User: The target is a DUF3052 family protein from Alphaproteobacteria: MLAKLQVKGERRLALIGAPEGAIDVPVERAASVGEAEVVVLFVADRAAFDAGIGPLRAEAREDAVLWIAYPKLTGALAGDLHRDVLRVVVRGFGLDTVAQVAIDRDWSALRVKRVVS

The starting design is a 76-residue minibinder: SIIEMIRDLIEVLKNGKYYAAKDVIYDLFSELGGVYYFGEEEEEEEEDESSQIRYLKRMLRKLLRRLLRYVKRKLQ

Where do they meet?

Reply: The binder's second helix and the following loop lie against target strand residues Thr97 to Ala102, the loop around Leu73, and a helix bearing Arg83, Asp84 and Arg87. All structures and binding effects here are computed, so they are plausible estimates rather than measurements.

User: Trial 1 gives the binder p.Met5Gln + p.Asp27His. What happens?

Reply: Met5 grazes the target, while Asp27 forms a salt bridge with target Lys72 and hydrogen bonds with Gln100 and Ser108. Predicted affinity is about unchanged, so the start remains the running best. His27 rests against the same residues and keeps the Ser108 bond, which may offset the lost charge pair.

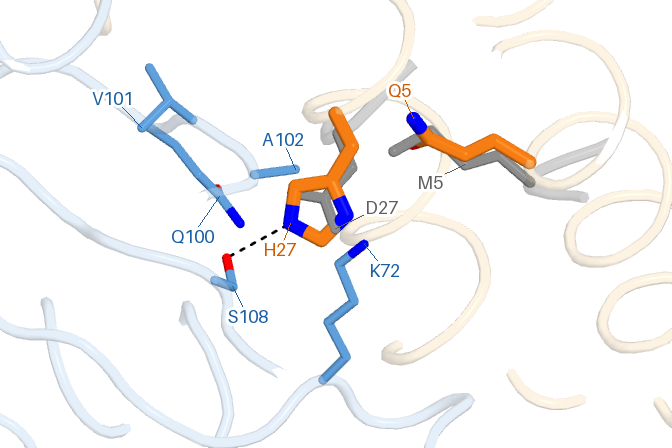
Binder p.Met5Gln + p.Asp27His near target Lys72, Gln100 and Ser108, with old side chains gray, new ones orange and target residues blue. Dashes in these pictures mark polar contacts in a single prediction; a bond that most other predictions lack is treated as absent in the text.

User: And trial 2, p.Tyr26Asp + p.Phe38Ile?

Reply: Tyr26 leans on target Arg83; Phe38 nestles among target Arg87, Thr97 to Gln100 and Leu110, pairing backbones with Val98. The variant scores below the running best. It cannot be placed reliably, though losing aromatic packing is a plausible cause.

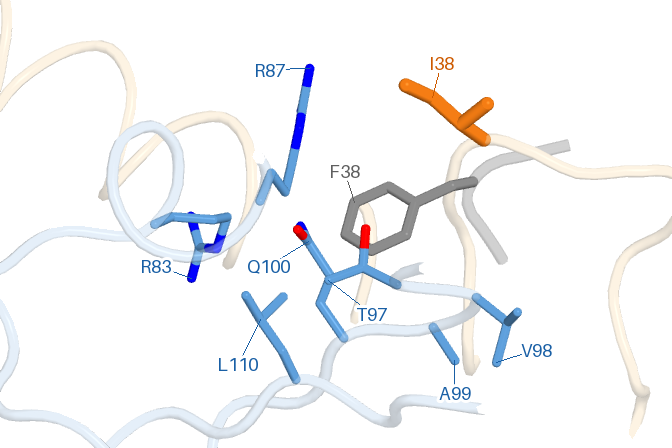
Binder p.Phe38Ile among target Arg87, Val98 and Leu110.

User: What about p.Leu13Ile + p.Tyr37Glu in trial 3?

Reply: Leu13 has no lasting target contact, and Tyr37 rests on target Ala99. The pair is computed to be roughly neutral and is not kept. Ile13 stays off the interface and Glu37 only brushes target Val98 and Ala99, suggesting the ring is dispensable.

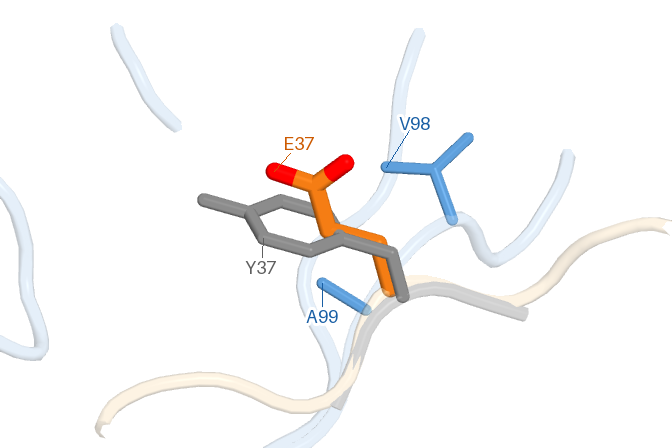
Binder p.Tyr37Glu beside target Val98 and Ala99.

User: How does trial 4, p.Asp23Ile + p.Phe38Tyr, fare?

Reply: Asp23 hydrogen-bonds to target Tyr70 and the Leu73 backbone; Phe38 lies against target Leu110. Predicted affinity is lower. The arrangement is uncertain, but isoleucine cannot make those side-chain bonds, and tyrosine's hydroxyl may fit poorly.

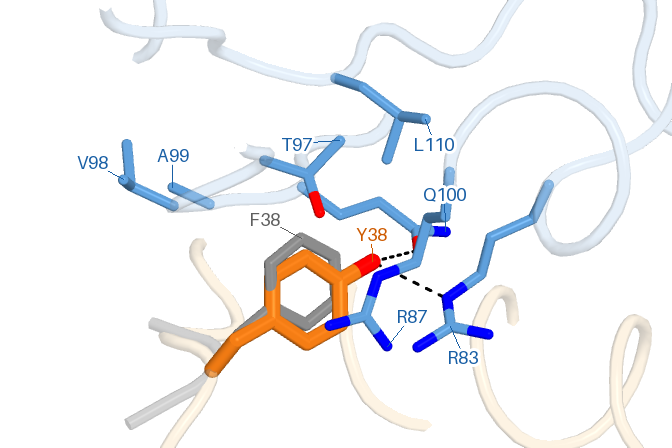
Binder p.Phe38Tyr near target Val98, Gln100 and Leu110.

User: Trial 5 is p.Asp8Gln + p.Asp27Leu. What follows?

Reply: Asp8 forms a salt bridge with target Arg105, as Asp27 does with target Lys72. This is computed to be unfavorable. No dependable complex emerges; removing both charge pairs and Asp27's hydrogen bonds may cost too much.

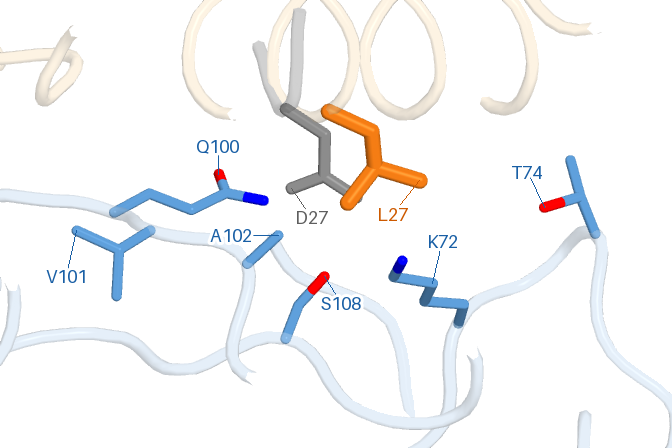
Binder p.Asp27Leu near target Lys72, Gln100 and Ser108.

User: And p.Met5Arg + p.Ser30Arg, trial 6?

Reply: Met5 skims target Lys72 and Ala102, while Ser30 touches target Val101 and bonds to the Ala102 backbone. The design scores below the running best. Its placement is unresolved, but arginine may be too bulky for serine's spot.

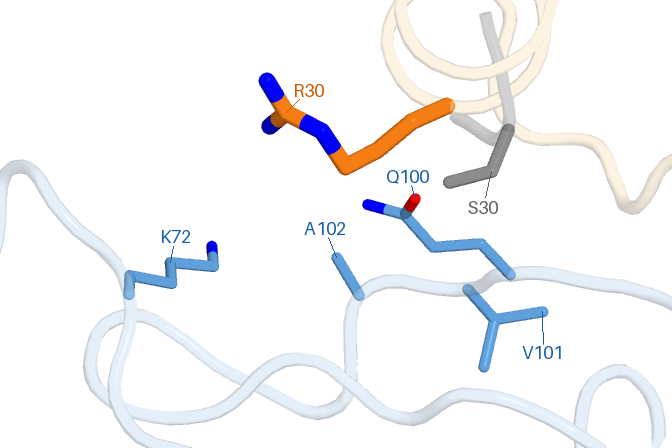
Binder p.Ser30Arg beside target Val101 and Ala102.

User: What does trial 7, p.Ser30Glu + p.Glu43Gly, do?

Reply: Ser30 sits against the target strand, and Glu43 pairs with target Arg83 and Arg87. Predicted affinity is lower, with no trustworthy geometry. Crowding at position 30 could again contribute, as could the missing salt bridges.

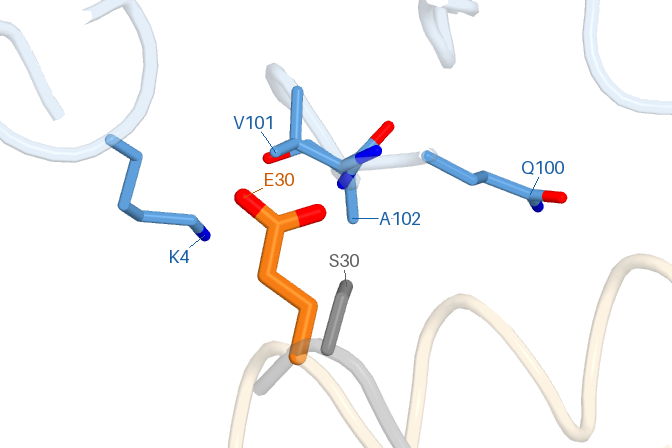
Binder p.Ser30Glu, overlaid on the earlier design's pose, near target Lys4, Val101 and Ala102.

User: Trial 8 brings p.Asp23Trp + p.Glu31Gln. With what result?

Reply: Asp23 bonds to target Tyr70 and Leu73, and Glu31 pairs with target Lys4. The replacements are computed to be unfavorable. New contacts are uncertain; a bulky ring in a polar site or the lost charge could be responsible.

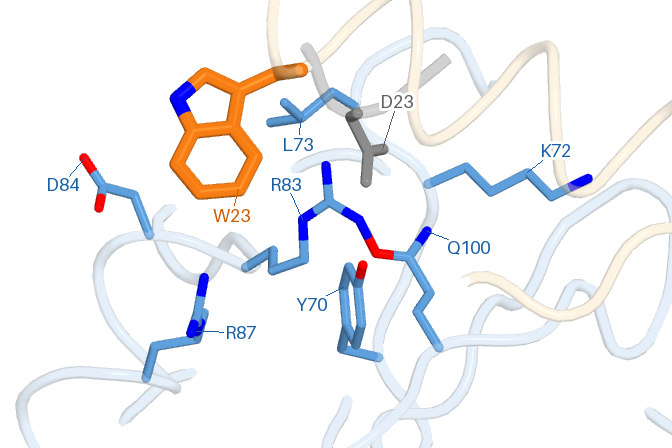
Binder p.Asp23Trp near target Tyr70, Lys72 and Leu73.

User: How about trial 9, p.Asp27Thr + p.Phe38Trp?

Reply: Asp27 bonds to target Gln100 and Ser108, while Phe38 covers target Val98 and Leu110. This scores below the running best and yields no reliable binding mode. Threonine may not reach those partners, and tryptophan may be oversized.

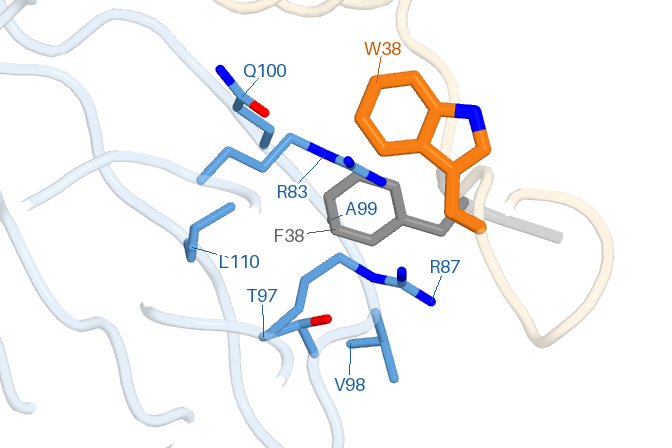
Binder p.Phe38Trp among target Arg87, Val98 and Leu110.

User: And trial 10, p.Asp23Gln + p.Tyr37Glu?

Reply: Asp23 bonds to target Tyr70 and Leu73; Tyr37 touches target Ala99. Predicted affinity is far higher, making this the running best. Gln23 lies against target Tyr70 and Lys72, hydrogen-bonds to Ser108 and the Pro71 and Leu73 backbones, and uses its own backbone to bond with Gln100. Glu37 makes little contact and was part of a neutral pair in trial 3, so glutamine is the likelier cause: it reaches farther than aspartate and can donate hydrogen bonds as well as accept them.

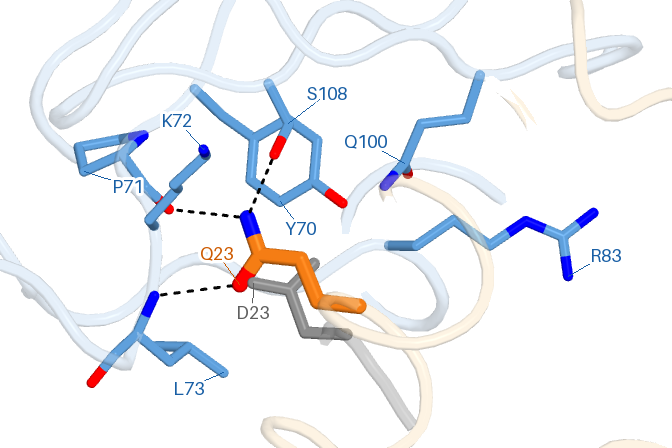
Binder p.Asp23Gln among target Tyr70, Pro71, Leu73 and Ser108.

User: What comes of p.Val35Glu + p.Glu43Gln in trial 11?

Reply: In the running best, Val35 touches target Val101, and Glu43 rests on target Arg87. The variant scores above it and takes its place. Glu35 contacts target Ala99 and forms a salt bridge with Arg111. Gln43 bonds to target Arg87 through side chain and backbone, and binder Glu42's backbone bonds to target Arg83. Either replacement may help secure the loop.

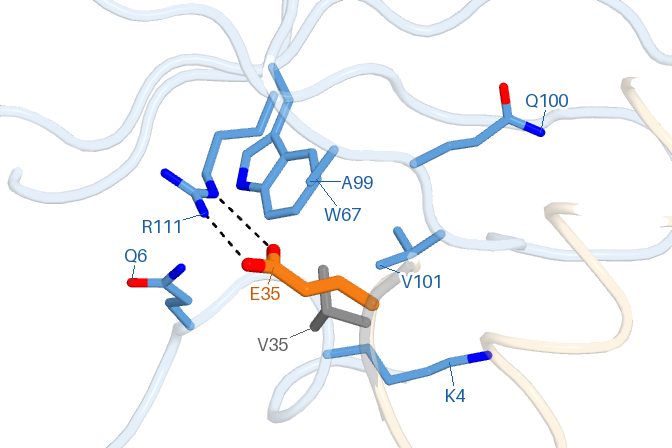
Binder p.Val35Glu near target Ala99, Val101 and Arg111.

User: Trial 12 is p.Phe38Ser + p.Gln43Leu. How does it compare?

Reply: Phe38 lies among target Arg83, the strand and Leu110, and Gln43 bonds to target Arg87. The pair is computed to be strongly unfavorable. Ser38 touches only target Val98, and Leu43 hardly reaches Arg87. Binder Ser30, Glu35 and Tyr36 also lose polar contacts, suggesting the whole stretch loosens.

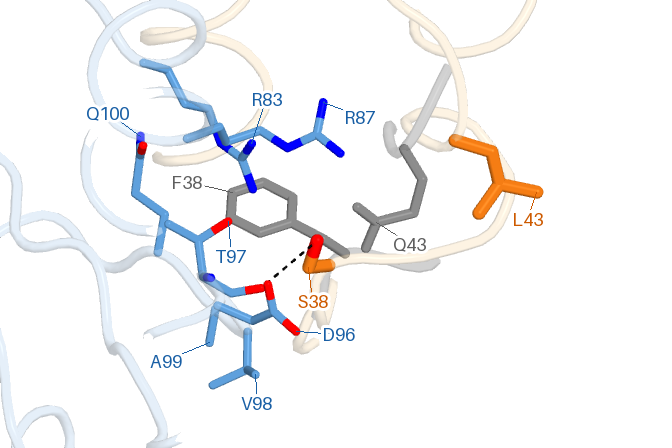
Binder p.Phe38Ser + p.Gln43Leu near target Arg83, Arg87 and Val98.

User: And p.Glu4Arg + p.Val12Leu, trial 13?

Reply: Glu4 has no persistent target partner, and Val12 just brushes target Thr74. Predicted affinity is far lower. The binder has no convincing placement, and the earlier contacts do not explain why.

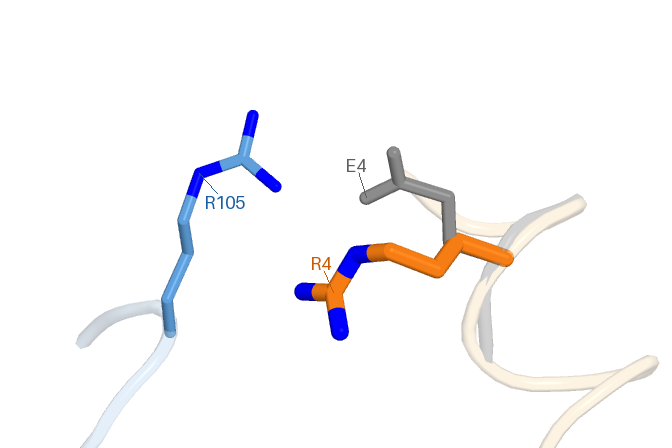
Binder p.Glu4Arg, overlaid on the earlier design's pose, with target Arg105.

User: What about trial 14, p.Tyr19Gln + p.Glu42Asp?

Reply: Tyr19 lies against target His82 and Asp84; Glu42's backbone bonds to target Arg83. The change is computed to be favorable and becomes the running best. Gln19 hydrogen-bonds to both His82 and Asp84, Asp42 keeps the backbone bond, and binder Glu45 now meets target Asp84 despite their like charges. An amide plausibly suits this polar patch, though neither replacement is tested alone.

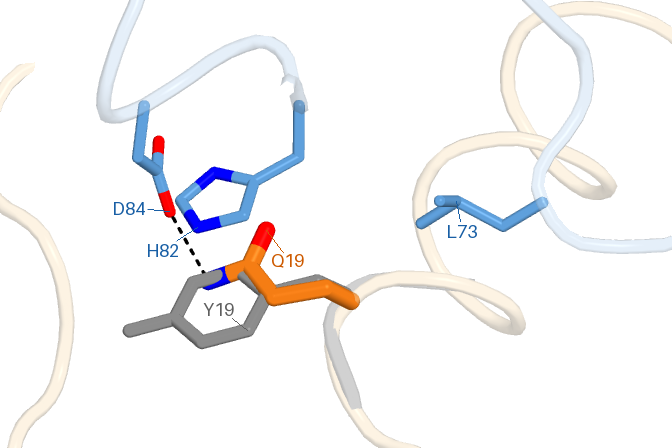
Binder p.Tyr19Gln beside target Leu73, His82 and Asp84.

User: How does p.Gln19Leu + p.Asp27Asn do in trial 15?

Reply: Gln19 bonds to target His82 and Asp84, and Asp27 to target Gln100 and Ser108. The result scores below the running best. Leu19 touches His82 without hydrogen bonding, while Asn27 retains aspartate's bonds. The lost bonds at 19 or the lost charge at 27 may matter.

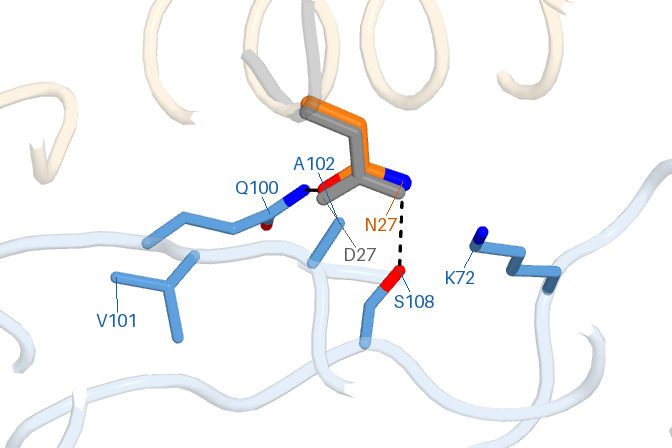
Binder p.Asp27Asn near target Gln100, Ala102 and Ser108.

User: And trial 16, p.Asp42Trp + p.Glu45His?

Reply: Asp42's backbone bonds to target Arg83, and Glu45 adjoins target Asp84. Predicted affinity is much lower. Trp42 only skims target Arg83 and Arg87, His45 has no stable contact, and binder Gln43 loses its backbone bond to Arg87. A less acidic loop may sit poorly against these arginines.

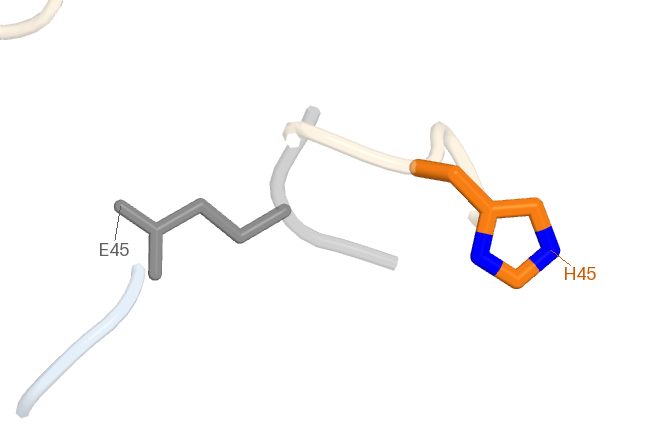
Binder p.Glu45His, with the old binder overlaid on the new pose and no target residue near enough to draw.

User: Trial 17 makes p.Glu37Asp + p.Phe38Trp. What happens?

Reply: Glu37 grazes target Val98 and Ala99; Phe38 sits between target Arg83, the strand and Leu110. This scores far below the running best. Asp37 loses contact, and although Trp38 stays in the site, binder Tyr36, Asp42 and Gln43 lose their backbone bonds to the target. The larger ring may displace the loop.

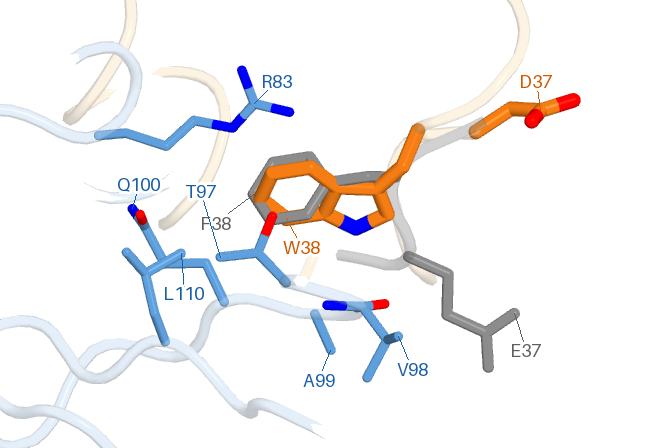
Binder p.Glu37Asp + p.Phe38Trp near target Arg83, Val98 and Leu110.

User: What of p.Glu31Asp + p.Asp42Gln, trial 18?

Reply: Glu31 pairs with target Lys4, and Asp42 bonds to target Arg83. The replacements are computed to be unfavorable. Asp31 keeps the salt bridge, but binder positions 42 and 43 lose their backbone bonds, so a looser loop is a possible reason.

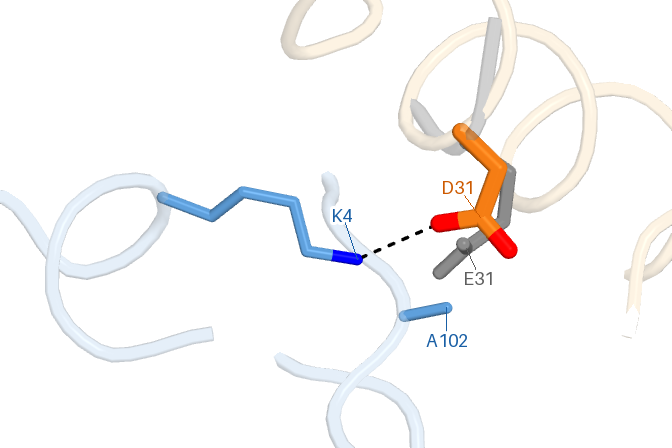
Binder p.Glu31Asp beside target Lys4 and Ala102.

User: And trial 19, p.Gln19Tyr + p.Gln23Asp?

Reply: Gln19 bonds to target His82 and Asp84, and Gln23 to target Pro71, Leu73, Gln100 and Ser108. Predicted affinity is far lower. Tyr19 touches its partners without hydrogen bonds; Asp23 bonds to target Tyr70, Leu73 and Gln100 but misses Pro71 and Ser108. This fits the idea that the glutamines' extra bonds matter.

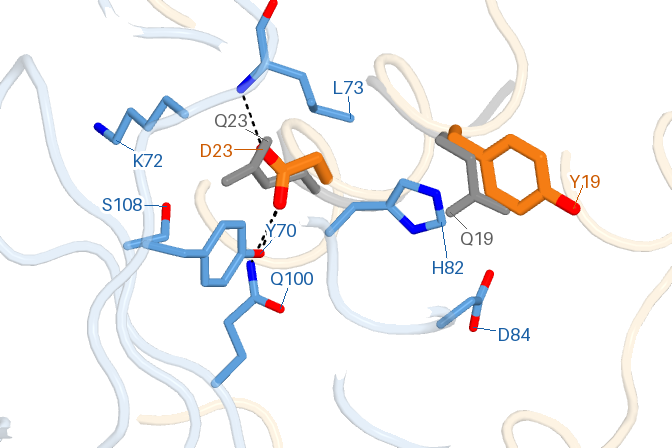
Binder p.Gln19Tyr + p.Gln23Asp near target Tyr70, His82, Asp84 and Ser108.

User: Which design is best overall?

Reply: That of trial 14, carrying p.Tyr19Gln + p.Asp23Gln + p.Val35Glu + p.Tyr37Glu + p.Glu42Asp + p.Glu43Gln. It scores far above the start, with a confidently predicted interface.

Its sequence is: SIIEMIRDLIEVLKNGKYQAAKQVIYDLFSELGGEYEFGEEDQEEEEDESSQIRYLKRMLRKLLRRLLRYVKRKLQ

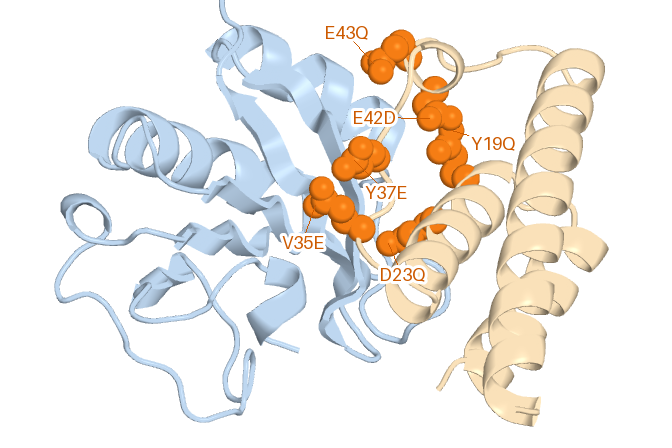
The whole final complex, with the target pale blue, the binder pale orange and side chains that differ from the start as orange spheres.

User: What does this target want from a binder?

Reply: Replacements come in pairs here, so individual preferences are inferred. On the binder's helix, the predictions favor hydrogen-bonding side chains: glutamine at 23 for the target's Pro71 to Leu73 backbone and Ser108, glutamine at 19 for target His82 and Asp84, and a small serine at 30. Aspartate suits 27, where histidine seems tolerated, and an acid at 31 meets target Lys4.

In the binder's loop, they favor phenylalanine at 38 against the target strand, glutamate at 35 for target Arg111, and Asp42 and Gln43 for backbone bonds to target Arg83 and Arg87. Position 37 appears permissive. They disfavor hydrophobic residues at 19 or 23, long side chains at 30, a larger or smaller residue at 38, and changes that pull the loop's backbone away from the target.